Side-chain changes in a minibinder directed at Corynebacterium single-stranded DNA-binding protein

The target, single-stranded DNA-binding protein from Corynebacterium, has the sequence: MSNNLAQAYLVGNAVDHPQIRIKGLDGGPTLTTFRVAMNHRYQGADGQWKDGDPCYMEVQCWGALGDNVSATVCKGMSVIVVGRIVQSTWEANGEDGQPVTRSVLRVRATHVGPDLSARNVLVNVRKAVEQSAQQSAEQNLEQNTAQNQAGSPELVGVGAGGQEEEVEPAF

The starting design, a 76-residue minibinder, has the sequence: QRDRFTDAEKARIALRFARENPDLFRRIFGDDFDYAEVLDDDDDASEEQEERRHYDLFLLFEYLQYNRARFARYLQ

Here is the predicted structure of the unmutated complex.
């Protein structure tokens, strides 16, 4: 039995910060969405760089992917999206009263990642190991220490001692 | 269990859920969600408003379908 598939591979930039459309409450999944702009610039015959026609696509990220996207993707970020194209339709009234079919497309993503071919992306790896102790986490001076560590990638969470402190994926 | 629905059925099921579960509906959507727009069929809505309304109904249906065991009575 063949499986029909409308697969999408999007390479572009996030138009705005992702929006949480459905909160992951009561055991339900999060839905996070954002739009991707796929603009291509080309050099015209006169030597001037010009913008091609933009292409935009809505991206849906359910569940854990949605949680990670909302925490990681920001406005303007270069991204690669893999997923399936989904269409929904409805009937509306046309200008002359005739029914017309309208539709909306989106990509239901299975993967979202930074596009490293566009630029170097610094990935923050949360080092709760220090606080780990583990230590009396009720001491949440983290407000202060988190600010000290916020923009720095850390590899400390990967110890030979089998310390399995998982660094929350910032990406 | 039923796993195929027309888009008209999806919108109708989602709307039924929203009307029957107002508290859950308000809790699960974000603050920028226009609840009155989803529940109201405004003949004077712009094309953009109508698109937003239908898109939100489809999102709600997908939420029900994602959690089929919990919402089975809507997906019969």
């Amino acid at each position: 039995m063949s499986n029909n598939l409308a697969q999408a591979y999007l390479v572009g930039n996030a138009v705005d910060h992702p929006q949480i459309r459905i909160k992951g409450l009561d055991g339900g999944p999060t839905l996070t969405t954002f739009r991707v702009a796929m603009n291509h610039r080309y050099q015209g015959a006169d030597g001037q760089w010009k913008d091609g026609d933009p292409c935009y696509m809505e991206v849906q990220c359910w569940g854990a992917l949605g949680d990670n996207v909302s925490a990681t993707v920001c406005k303007g970020m270069s991204v690669i999206v893999v997923g399936r194209i989904v269409q929904s339709t409805w009937e509306a009234n046309g200008e002359d009263g005739q029914p017309v079919t309208r539709s909306v497309l989106r990509v239901r993503a299975t993967h979202v990642g930074p596009d490293l071919s566009a630029r170097n992306v610094l990935v923050n790896v949360r080092k709760a190991v220090e606080q780990s102790a583990q230590q009396s986490a009720e001491q949440n001076l983290e407000q202060n220490t988190a600010q000290n560590q916020a923009g720095s990638p850390e590899l400390v969470g990967v110890g030979a001692g089998g310390q399995e402190e998982e660094v929350e994926p910032a990406f | 269990q039923r796993d195929r629905f027309t888009d008209a059925e999806k919108a109708r099921i989602a709307l039924r859920f929203a009307r029957e579960n107002p508290d859950l509906f308000r809790r699960i959507f974000g603050d920028d969600f226009d609840y009155a727009e989803v529940l109201d069929d405004d003949d004077d809505a712009s094309e953009e408003q109508e698109e937003r309304r239908h898109y939100d109904l489809f999102l709600l249906f997908e939420y029900l379908q994602y959690n089929r065991a919990r919402f089975a009575r809507y997906l019969q």

The site consists mainly of target strands, which present the aromatic W62 and W90, the aliphatic I22, L31 and V104, the polar E58 and Q60, and the basic R21, R102, R106 and R108. A target loop running from K23 to P29 adjoins them. The binder meets this surface chiefly through helix 4, with further contacts from helices 1, 2 and 5 and a loop. All structures and binding effects described here are model predictions, and experiments might show otherwise.

Each variant is compared with the parent sequence, meaning the best design up to that point. Mutations always refer to the binder.

The variant combining D7M, I28G, E62R and N67R is annotated as strongly affinity-lowering in the prediction, and is not carried forward. In the parent, binder D7 hydrogen-bonds to target T89, I28 forms a backbone hydrogen bond with target K23, and E62 makes salt bridges with target R106 and R108, while N67 only grazes the target loop. The variant cannot be placed on the target with confidence. An arginine at 62 would plausibly be repelled by the target arginines, but the four effects cannot be separated.

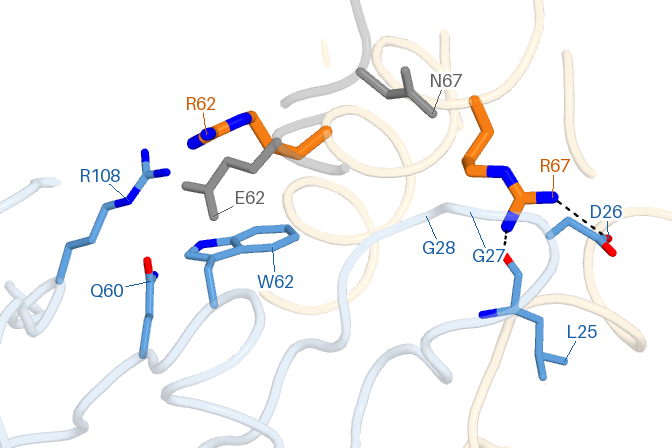
E62R and N67R are shown near target D26, W62 and R108, with old side chains in gray, new ones in orange and target residues in blue. Here and below, any dashes link polar atoms that lie close in one sampled model; the text goes by what most predictions agree on, which may be fewer bonds.

As a result of I28L, in helix 2, predicted affinity toward the target is gained. Leucine keeps the backbone hydrogen bond to target K23 and adds a nonpolar contact with target I22, while the neighboring binder R27 comes to rest against target L25. Moving the side-chain branch away from the backbone may let the residue reach I22 more easily, and leucine also suits helices well. The I28L variant becomes the parent sequence.

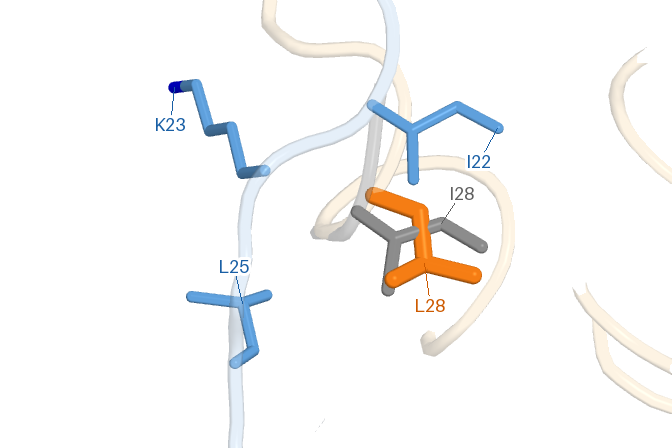
Binder I28L is shown with target I22, K23 and L25.

What L59W does, according to the model, is sharply reduce binding, so leucine stays. This helix 4 residue lies against target R21 and L31, and tryptophan extends the contact to target T33 and Q60. However, binder Y55 loses its hydrogen bond to target E58, and binder D56 loses its salt bridge to target R21. The large ring probably crowds its neighbors, so that touching more of the target brings no benefit.

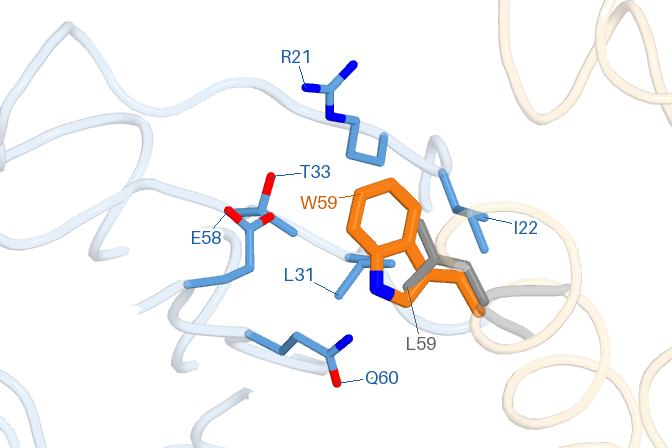
Binder L59W is shown among target R21, L31, T33, E58 and Q60.

With Y63M applied, predicted binding to the target is greatly reduced, and the parent is retained. Methionine touches the same target residues as the helix 4 tyrosine, namely I22, P29 and W62. Elsewhere, binder R27 leaves target L25 and binder R70 gains a hydrogen bond to the backbone of target D26. These changes hardly explain so large an effect. One inference is that a flat, rigid ring fits between proline and tryptophan better than a flexible chain does.

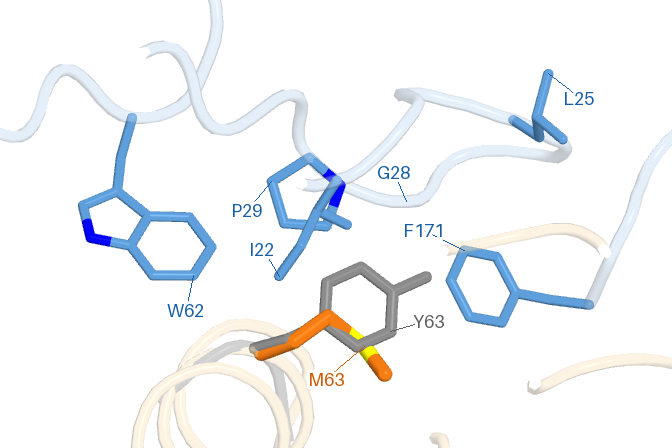
Binder Y63M is shown with target I22, P29 and W62.

The variant carrying E47Y, H54F, Y55S and N67F is predicted to be strongly affinity-lowering and is set aside. Binder Y47 still touches target R102 but cannot form the glutamate's salt bridge. F54 keeps the contact with target W90, and F67 settles against target G28 and P29. The greatest local change is at 55, where tyrosine lies against target R21, E58 and V104 and hydrogen-bonds to E58 and Q60, whereas serine scarcely reaches V104. Losing that ring and the salt bridge could both be costly, although neither change is tested alone.

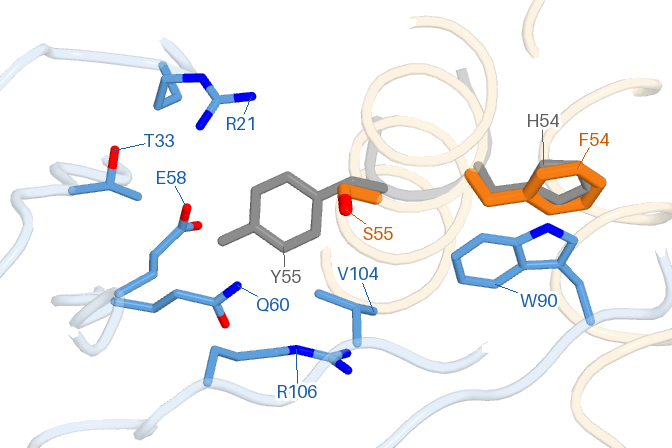
Binder Y55S and H54F are shown with target E58, Q60, W90 and V104.

As a result of Y63L, a large amount of predicted affinity is lost, and tyrosine is again kept. Like methionine, leucine preserves the contacts with target I22, P29 and W62, while binder R27 loses touch with target L25. Since two different nonpolar replacements fare similarly, hydrophobicity alone appears insufficient here. The ring's shape or its hydroxyl group may be what matters.

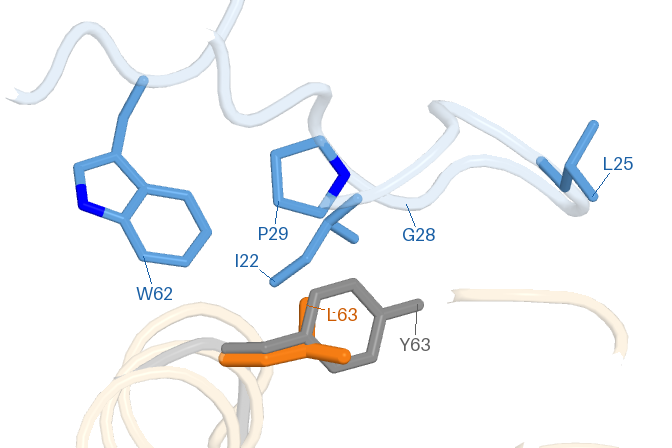
Binder Y63L is shown with target I22, P29 and W62.

What D56Q does in the model is reduce binding, and it is not adopted. The helix 4 aspartate forms a salt bridge with target R21, whereas the neutral glutamine finds no lasting partner. Binder Y55 also loses its contact with target V104. The simplest reading is that R21 is best met by a negative charge at this position.

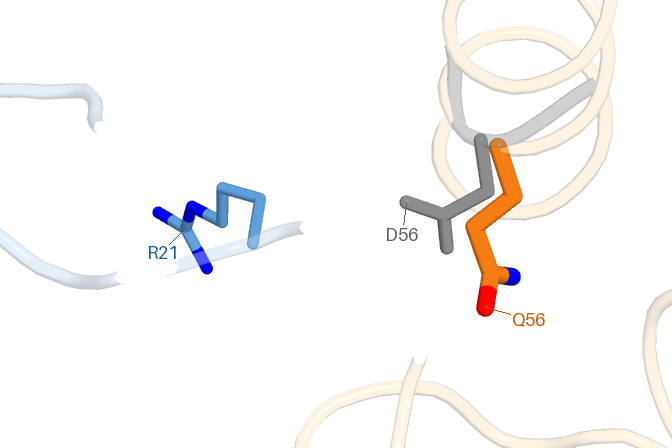
Binder D56Q is shown with target R21.

With H54S applied, binding is expected to be reduced, so the parent stands. The helix 4 histidine rests against target W90; serine instead hydrogen-bonds to that residue and touches target A92. Binder D7 shifts from target S88 toward W90 and E91, giving up its hydrogen bond to the T89 backbone, and the salt bridge from binder E47 to target R102 disappears. A small polar group seems a poor substitute for a ring covering the tryptophan.

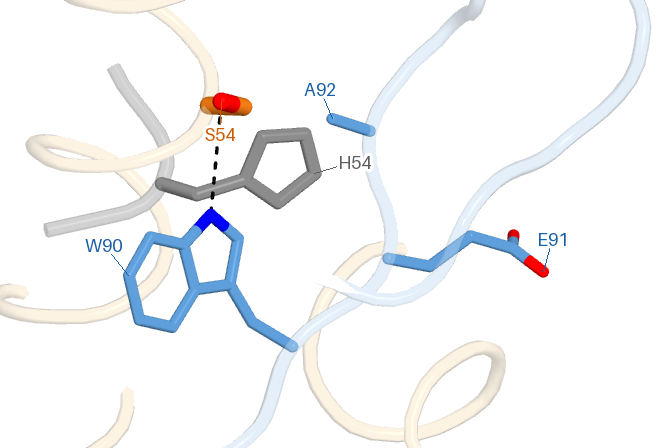
Binder H54S is shown with target W90, E91 and A92.

The variant with E50Y, Y55L, E62Y and R70L is annotated as strongly affinity-lowering by the model, and is discarded. In the parent, binder E50 and R70 make only marginal contact, whereas Y55 hydrogen-bonds to target E58 and Q60, and E62 engages target Q60, W62, R106 and R108. No reliable bound arrangement emerges for the variant. Removing the polar interactions of Y55 and E62 is a plausible cause, but no single mutation can be blamed.

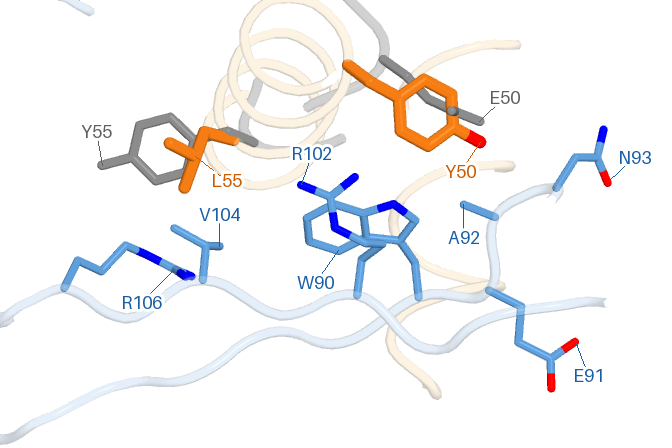
Binder Y55L and E50Y are shown with target W90, A92, V104 and R106.

As a result of Y66L, affinity toward the target is predicted to rise. Leucine at this helix 4 position keeps the tyrosine's contacts with target P29 and W62. Around it, binder L28 gains contact with target L25, E62 with target R108, and Y63 with target G28, although binder L59 leaves target R21. The smaller side chain may allow the helix to settle more closely against the target loop. Positions 63 and 66 thus share partners yet respond oppositely to leucine. Y66L joins I28L in the parent sequence.

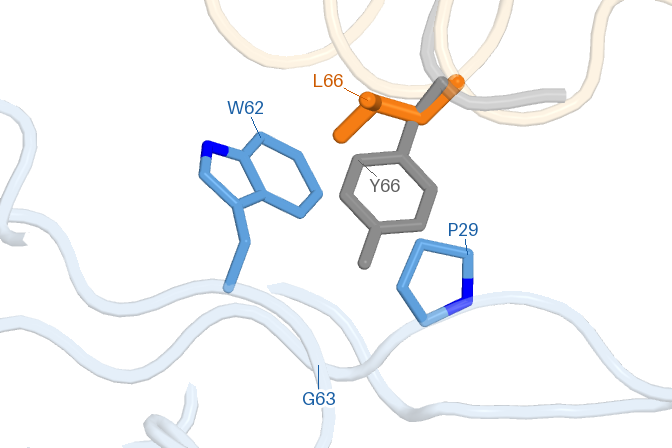
Binder Y66L is shown with target P29, W62 and G63.

What L59A does, in the prediction, is leave binding about as it was, and leucine is retained. Alanine gives up the contact with target L31 and only brushes the surrounding residues. Binder Y55 loses its hydrogen bonds to target E58 and Q60, while binder F33 gains contact with target R21 and binder E50 with target W90. These gains may offset the losses, and position 59 appears to tolerate a smaller residue.

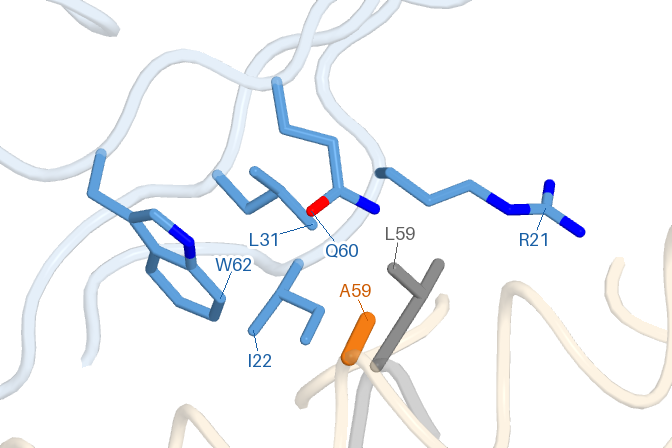
Binder L59A is shown among target R21, I22, L31, Q60 and W62.

With D32Q applied, predicted binding is roughly maintained, and the parent is unchanged. In the parent, this loop aspartate has no persistent partner, whereas glutamine lies against target R21. Binder D31 gains a salt bridge to target K23, and binder F33 meets target R21 and I22. In exchange, binder L28 loses its links to target I22 and K23, and binder R27 leaves target L25. The region seems to trade one set of contacts for another of similar value.

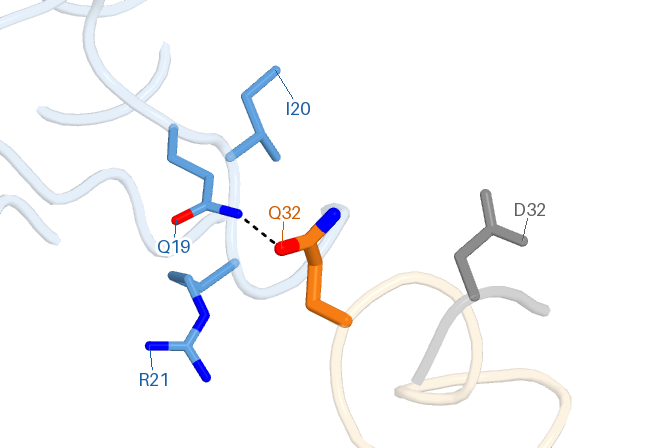
Binder D32Q is shown with target Q19, I20 and R21, with the old binder superimposed on the new pose.

Variant L59F is annotated as strongly affinity-lowering in the prediction, and leucine remains. Phenylalanine reaches beyond target L31 to R21, T33 and Q60, much as tryptophan does, and binder Y55 loses its hydrogen bonds to target E58 and Q60. Those bonds also vanish with alanine at no evident cost, so their loss alone cannot explain the result. Excess bulk is the inference that fits all three replacements.

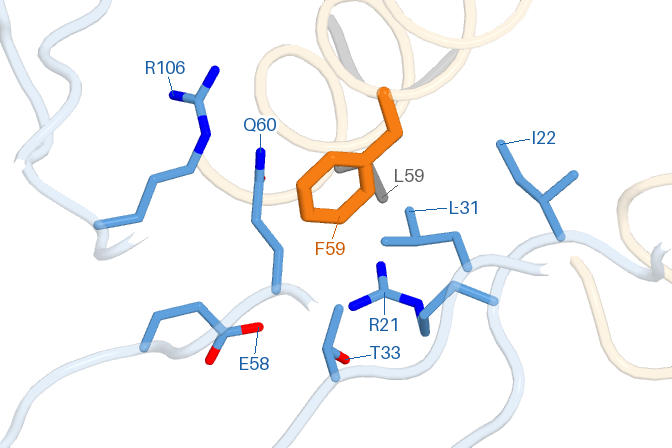
Binder L59F is shown among target R21, L31, T33, E58 and Q60.

As a result of F5Y, A11V, D32Q and H54Y together, predicted affinity is gained. Binder positions 5, in a loop, and 11, in helix 1, make no sustained target contact before or after. Q32 reproduces the exchange of contacts seen with D32Q alone, which is roughly neutral. Y54 lies against target W90 as histidine does, and its larger ring may cover the tryptophan better. That remains conjecture, because H54Y is not isolated and the mutations at 5 and 11 could act through the binder's fold. All four enter the parent sequence.

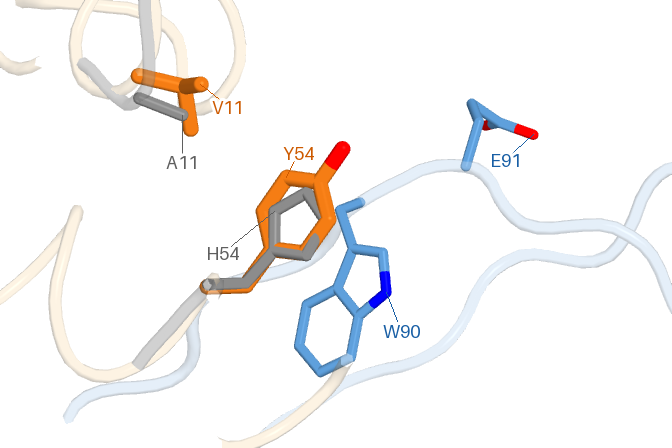
Binder H54Y and A11V are shown with target W90 and E91.

What N67T does, as modelled, is leave binding essentially unchanged, so it is not taken up. The loop asparagine only skims target G28 and P29, while threonine makes a definite contact with P29. This small addition at the edge of the interface apparently counts for little.

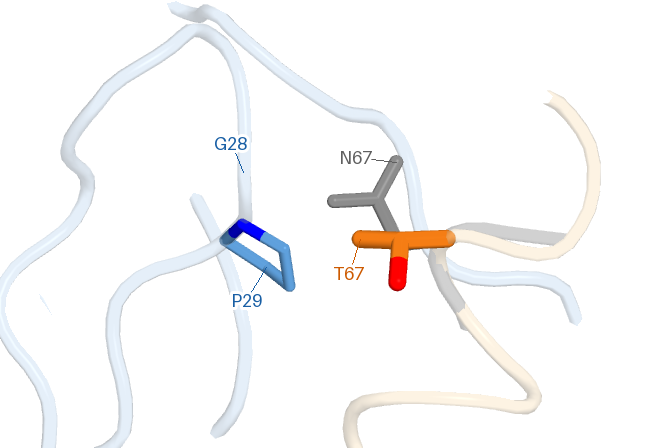
Binder N67T is shown with target G28 and P29.

The best design overall carries F5Y, A11V, I28L, D32Q, H54Y and Y66L. It is predicted to bind far better than the starting design, and its interface is modelled with confidence.

Its sequence is: QRDRYTDAEKVRIALRFARENPDLFRRLFGDQFDYAEVLDDDDDASEEQEERRYYDLFLLFEYLQLNRARFARYLQ

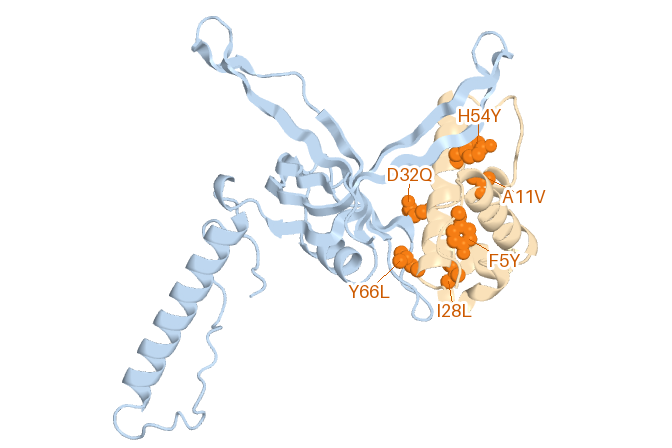
The final complex is shown with the target in pale blue, the binder in pale orange and side chains that differ from the start as orange spheres.

Taken together, the predictions favor a binder whose helix 4 pairs acidic residues with the target's arginines and sets rings against its tryptophans. The best-supported choices are tyrosine at 63 and leucine at 66 against target P29 and W62, aspartate at 56 opposite target R21, and a ring at 54 against target W90. Binder E47, facing target R102, Y55, facing target E58 and Q60, and E62, facing target R106 and R108, also appear worth keeping, though they are only changed in combination. Outside this helix, leucine is preferred to isoleucine at 28, even though its added contact with target I22 does not persist in the final design, and positions 32 and 67 accept the polar substitutions tried. The predictions argue against aromatic bulk at 59, where leucine or alanine suffices, against aliphatic replacements at 63, against serine at 54, and against removing the negative charges that face the target's arginines from helix 4.